# Changing a nanobody against a TGS domain-containing protein

Target, from an Elusimicrobiota bacterium (possibly one domain of the protein): MKPLPVDATPIDFAYTIHTDIGNTCIGAKVNNKMVRLDQPLKSGDICEIVTRRNSAPKKDWLGTVKTAGARSHIRKYLREHGQPEE

Starting nanobody (VHH): QVQLQESGGGLVQAGGSLRLSCAKSGRTFSSYSMGWFRQAPGKEREFVAAITSSGDYTNYADSVKGRFTILRDKGMNTAYLQMNSLEPEDTAVYYCAAWNGRVPNLNPEGFWGQGTQVTVSS

Computed backbone of the complex, before any changes:
């Protein structure tokens, strides 16, 4: 497990679990409440990742995530599955 | 200290059913999502199914949707994968996983089992 940086998002966490969890992430439960994927995680939070089949990473996630690992996975996915806009 | 142990694998004929179980030892992990992944020989490990700690959200890979059901004992450390209408392409080692993130230590916890073999004969 890699540590997450300050202000890491649920997307950053999802990719630490598995690429498929990250790629299909649609939301997160923080302290049992659904939150947006771009909400930075706070001290003491317990985060679960919500996924859905046929979901895919979005290009704007590149500006949201805080880890190089998440960015790398997102770029790889978009490259391999086509990029809807450049 | 925390271990995941899969059970229920084995040999089954095509069209048959199996139910996998995954038990987590140690402290109660009611805040962990749980799920199943599988790896066939010569392939990368692929996602199969996941369920949140409360059971209110589930997700499945397209290849198993409608045939597999993920279940979990609410508030307990056990998840199940009910596999119906099994096909030879379902043959793989099935791994259970559990995960969540706890801030601020920035060391997200995730746990993987050692795997259980499922073999589907034609």
């Amino acid at each position: 497990m890699k540590p997450l940086p300050v202000d890491a998002t649920p997307i950053d966490f999802a990719y630490t679990i598995h690429t498929d969890i990250g790629n299909t992430c649609i939301g997160a439960k923080v302290n049992n409440k659904m939150v947006r994927l771009d909400q930075p995680l706070k001290s003491g939070d317990i985060c679960e990742i919500v996924t859905r089949r046929n979901s895919a990473p979005k290009k704007d996630w590149l500006g949201t995530v805080k880890t190089a690992g998440a960015r790398s996975h997102i770029r790889k996915y978009l490259r391999e599955h086509g990029q809807p806009e450049e | 200290q925390v271990q995941l142990q899969e059970s229920g694998g084995g040999l089954v004929q095509a069209g048959g059913s199996l139910r996998l179980s995954c038990a987590k030892s140690g402290r109660t992990f009611s805040s962990y999502s749980m799920g199943w992944f599988r790896q066939a020989p010569g392939k990368e490990r692929e996602f199969v199914a996941a369920i949140t700690s409360s059971g209110d959200y589930t997700n499945y890979a397209d290849s198993v949707k409608g045939r597999f059901t993920i279940l979990r004992d609410k508030g307990m450390n056990t998840a199940y994968l009910q596999m119906n209408s099994l096909e030879p392409e379902d043959t793989a080692v099935y791994y259970c996983a559990a995960w969540n993130g706890r801030v601020p230590n920035l060391n997200p916890e995730g746990f993987w089992g050692q795997g259980t073999q499922v073999t589907v004969s034609s």

The target site includes helical residues such as F13, I17 and I21, strand residues K29, M34 and I46 to T51, and loop residues including M1 to V6, L41, S43 to D45 and R53. Numbering runs sequentially along each chain rather than by an antibody scheme.

Every structure here is predicted, and each verdict on binding is computed from those models, not measured. Changes are always to the nanobody, and each variant is compared with the template, the best design so far. The starting template has no reliably modelled binding mode.

## T52K

Q: What does lysine do in place of CDR2's T52?

A: T52K is predicted to be damaging. Neither design docks convincingly, so contacts cannot explain why.

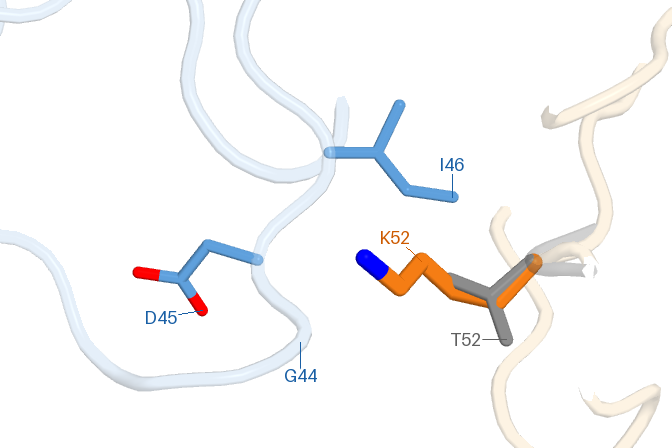
T52K beside target G44, D45 and I46, with the old side chain gray, the new one orange and target residues blue. In every panel, a dashed line is a polar contact in that particular model; the description keeps to bonds found in a majority of the models.

## N100Y

Q: How does tyrosine fare at N100 in CDR3?

A: Predicted affinity falls with N100Y. The placement stays uncertain, leaving no trustworthy contacts to interpret.

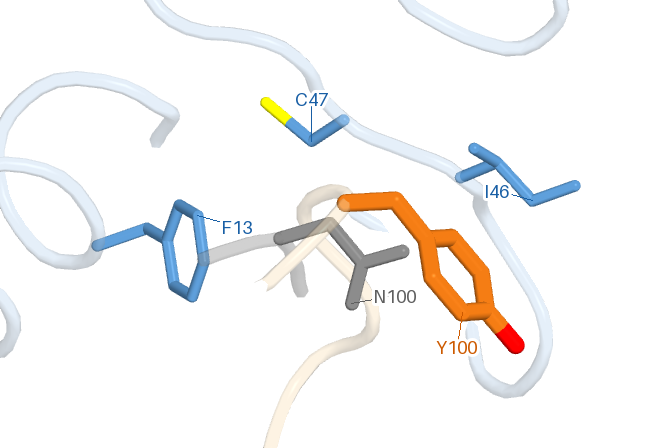
N100Y with target F13, I46 and C47.

## L106D

Q: What follows from trading CDR3's L106 for aspartate?

A: L106D is predicted to be tolerated, with about no change, and is not kept. With neither complex reliable, this says little about the position.

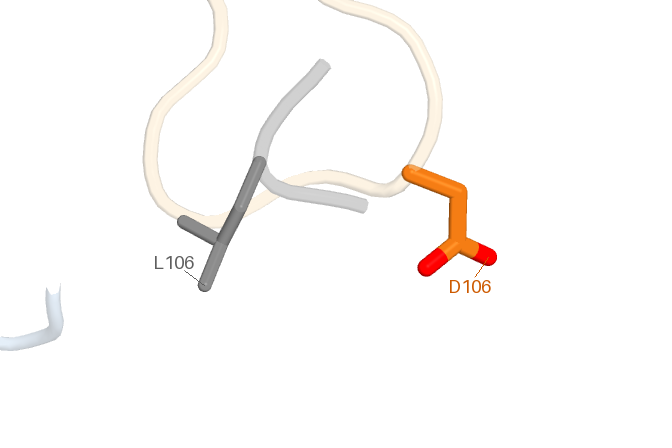
L106D, with no target residue near enough to draw.

## S53T/R102Q/G110N

Q: What happens when CDR2's S53 changes along with CDR3's R102 and G110?

A: S53T/R102Q/G110N lowers predicted affinity. There is still no dependable interface, and no single change can be blamed.

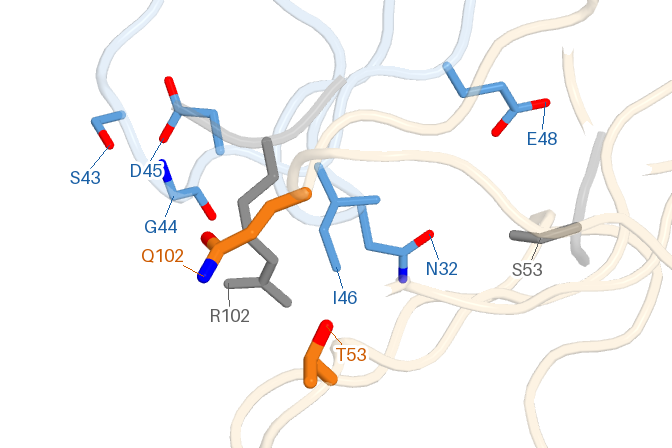
R102Q and S53T with target S43 to I46 and E48.

## G101L

Q: What does leucine do in place of CDR3's G101?

A: G101L is predicted to be advantageous and becomes the template. A credible complex now appears. L101 nestles against target L4, F13, L41 and C47, and forms a backbone-to-backbone hydrogen bond with target C47. Glycine has no side chain to offer this hydrophobic patch, so leucine probably supplies an anchor.

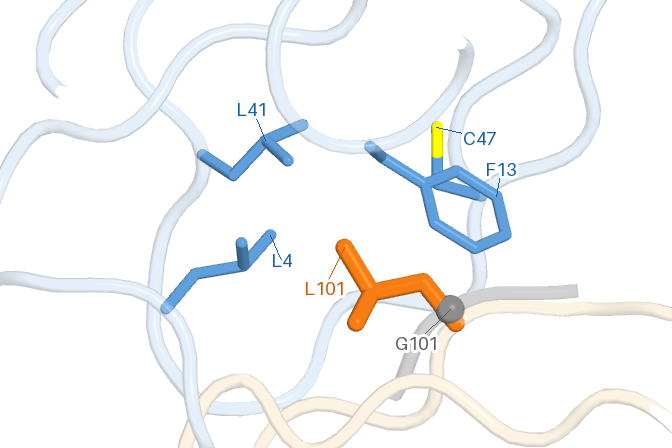
G101L with target L4, F13, L41 and C47.

## D56W/N107K/G110S

Q: How does changing D56 in CDR2 with N107 and G110 in CDR3 turn out?

A: Predicted affinity rises sharply, and D56W/N107K/G110S joins the template. D56 had a salt bridge with target K29, whereas W56 has no consistent partner. Before and after, position 107 only grazes target M1 and P3, and position 110 target M1.

Elsewhere, nanobody V103 gains contact with target G44, I46 and C47 and leaves target K42, while nanobody Y57 leaves target M34. CDR3 may be better seated, but no one change can take the credit.

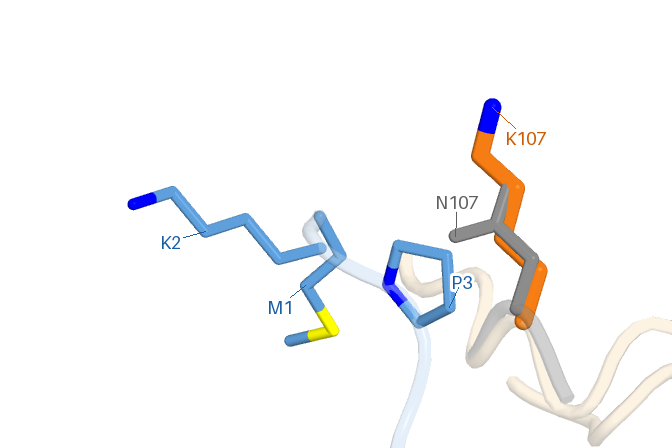
N107K with target M1, K2 and P3.

## L101I

Q: What happens when L101 becomes its isomer, isoleucine?

A: L101I is predicted to be severely damaging. I101 keeps the backbone bond to target C47 but lies against target I46 and C47, giving up L4 and F13. Nanobody N100 and V103 also lose contact with target I46. Isoleucine branches closer to the backbone than leucine, which probably suits this patch poorly.

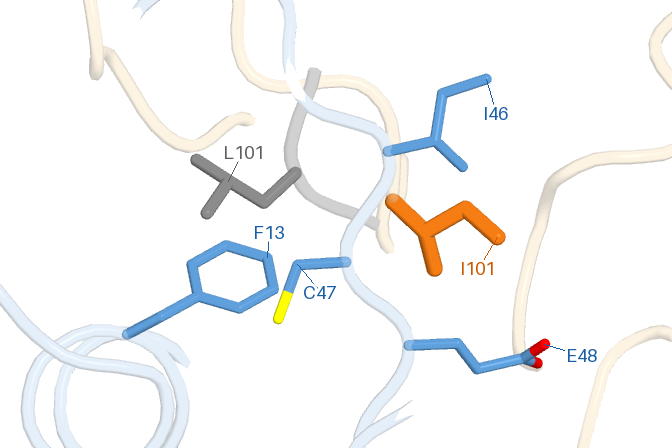
L101I with target F13, I46, C47 and E48.

## P108V

Q: How does valine compare with proline at CDR3's position 108?

A: P108V brings a steep fall in predicted affinity. P108 rests against target M1, L4 and F13, and valine retains only L4 and F13. Nanobody V103 also loses target G44. Proline's ring restricts the backbone, so it may shape the loop as well as cover hydrophobic surface.

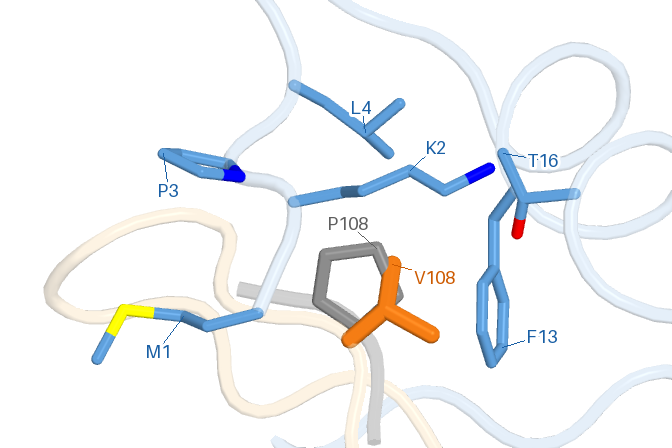
P108V with target M1 to L4, F13 and T16.

## Y57I/V103M/L106W

Q: What comes of replacing Y57 in CDR2 with V103 and L106 in CDR3?

A: Y57I/V103M/L106W is predicted to be highly damaging, and the complex becomes unreliable. In the template, Y57 lies against target K29 and V50. V103 covers target L41 and S43 to C47, with a backbone bond to D45, while L106 meets target L4 through both packing and a backbone bond. With all three altered, this variant cannot apportion the loss.

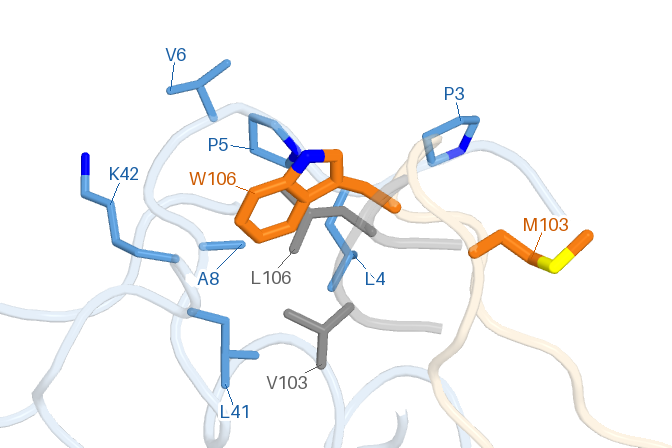
V103M and L106W overlaid on the template's complex, with target P3 to V6, L41 and K42.

## N100V

Q: What does valine do at N100?

A: Predicted affinity rises with N100V, which is carried forward. Both residues sit against target I46, so the partner is unchanged. A compact hydrocarbon plausibly matches that isoleucine better than a polar amide does.

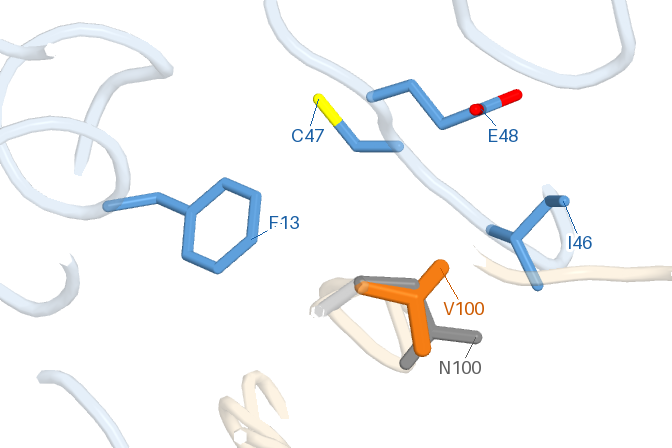
N100V with target F13, I46, C47 and E48.

## N105S

Q: How does serine fare in place of CDR3's N105?

A: N105S is predicted to be damaging. Either residue merely brushes target P3, and nanobody V103 even gains contact with target L41, so the contacts do not explain the decline.

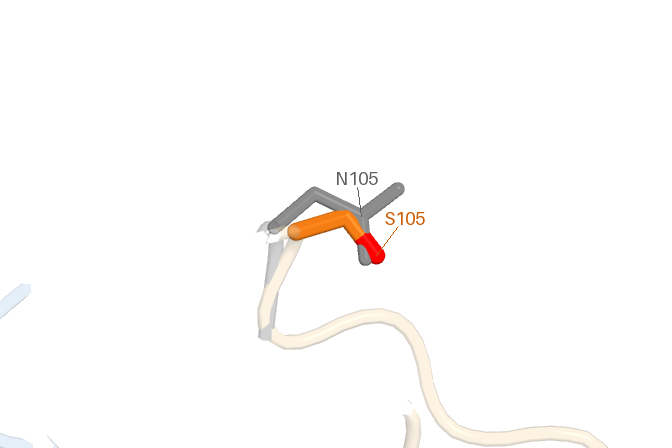
N105S, with no target residue within drawing range.

## S31M/Y57W/L101K

Q: What is the effect of changing S31 in CDR1 together with Y57 and L101?

A: Predicted affinity plunges with S31M/Y57W/L101K, and no convincing complex remains. S31 only skimmed target I46, while Y57 met target K29 and V50, and L101 met target L4, F13 and C47. A charged lysine in that hydrophobic patch is a plausible culprit, but it is not tested alone.

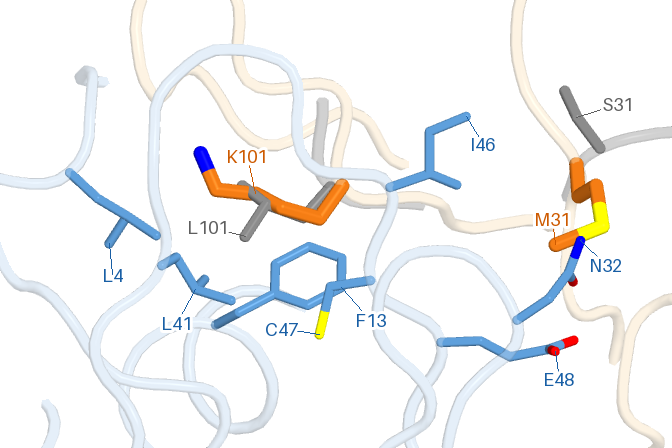
L101K and S31M with target L4, F13, L41 and I46 to E48.

## L101V

Q: What happens with valine at position 101?

A: L101V is predicted to be severely damaging, leaving the model unsure where the nanobody sits. Valine branches early like isoleucine and is shorter still. Being hydrophobic seems insufficient here: leucine's shape and reach toward target L4 and F13 appear to matter.

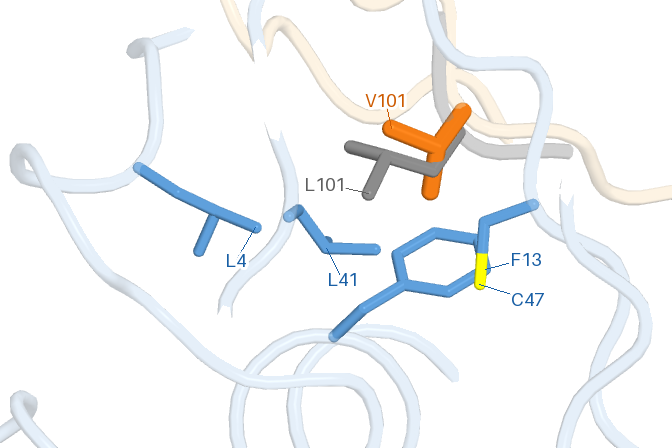
L101V with target L4, F13, L41 and C47.

## V103N

Q: How does asparagine compare with valine at position 103?

A: Predicted affinity drops heavily with V103N. Valine spans target S43 to C47, whereas asparagine rests against only G44 and hydrogen-bonds to the target backbone at G44 and D45.

New hydrogen bonds also join nanobody S31 to target E48 and nanobody P104 to target S43. However, nanobody V100 and R102 leave target I46, and L101 loses its backbone bond to target C47. The added polar contacts apparently cannot repay CDR3's looser hold on the strand.

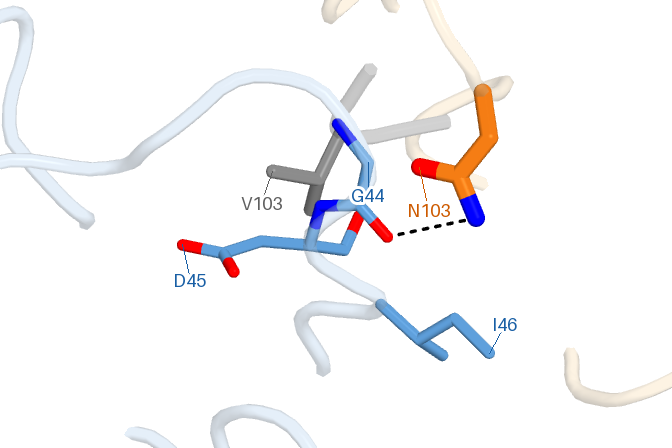
V103N with target G44, D45 and I46.

## Y57I

Q: What does Y57I do on its own?

A: Y57I is predicted to be strongly damaging, and the docking becomes unreliable. Tyrosine's flat ring probably covers target V50 and the hydrocarbon stem of target K29 in a way isoleucine cannot. This change alone could therefore account for the loss in Y57I/V103M/L106W.

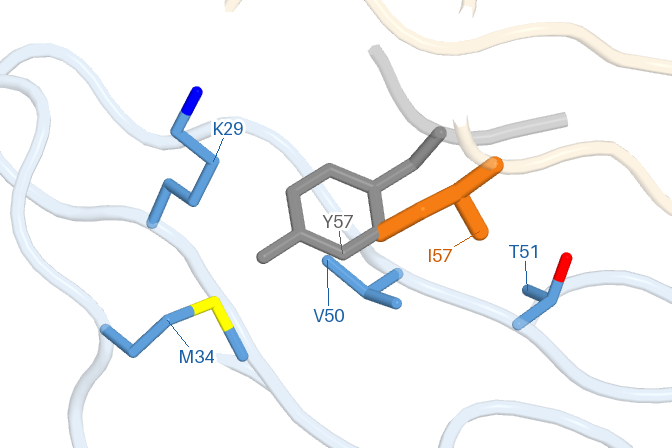
Y57I with target K29, M34, V50 and T51.

## V100Y

Q: How does tyrosine fare at position 100 in the current template?

A: V100Y causes a large fall in predicted affinity. Valine's contact with target I46 gives way to glancing contact with target F13 and C47. Nanobody V103 loses target I46 and C47, and Y57 loses target K29, although nanobody S31 and T52 gain target E48 and L101 gains target L41. The bulky ring probably shifts the interface, and tyrosine was also unfavorable here in the starting design.

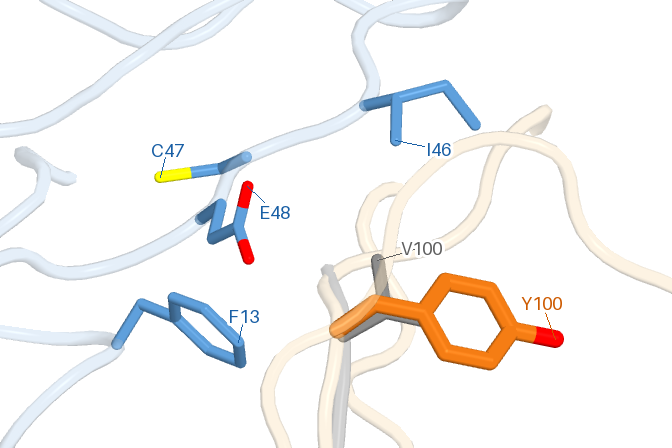
V100Y with target F13, I46, C47 and E48.

## The resulting design

The overall best carries D56W/N100V/G101L/N107K/G110S. Its interface is modelled with confidence, and its predicted affinity is far above that of the start.

Final sequence: QVQLQESGGGLVQAGGSLRLSCAKSGRTFSSYSMGWFRQAPGKEREFVAAITSSGWYTNYADSVKGRFTILRDKGMNTAYLQMNSLEPEDTAVYYCAAWVLRVPNLKPESFWGQGTQVTVSS

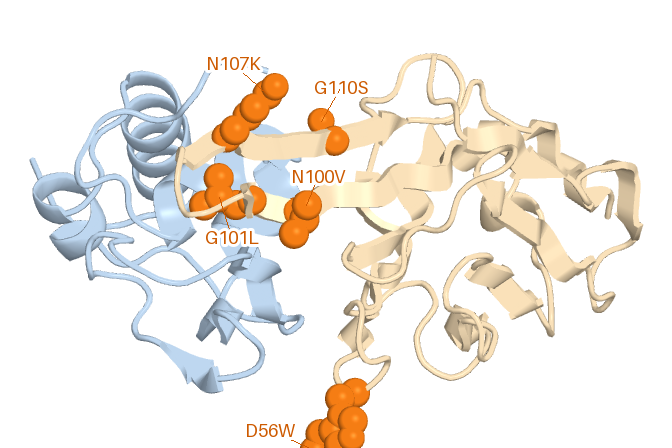
The whole complex, with the target pale blue, the nanobody pale orange and side chains that differ from the start as orange spheres.

## What this target wants

The predictions favor a hydrophobic CDR3 fitted closely to the target. They prefer leucine at 101 against target L4, F13 and C47, compact valine at 100 against target I46, valine at 103 along target S43 to C47, and proline at 108 against target M1, L4 and F13. Backbone hydrogen bonds tie nanobody 101, 103 and 106 to target C47, D45 and L4, respectively. In CDR2, tyrosine is favored at 57, against target K29 and V50.

Other modelled contacts are never tested individually. Nanobody W99 meets target F13 and I17, and framework F37 and F47 meet target I21. Nanobody S33 and S53 hydrogen-bond to target E48, and D62 forms a salt bridge with target R53.

The predictions argue against early-branching side chains at 101, a bulky ring at 100, a polar amide at 103, isoleucine at 57, valine at 108 and, for unclear reasons, serine at 105. Throughout, they favor keeping CDR3 seated on the target's hydrophobic patch and strand over adding polar contacts at its expense.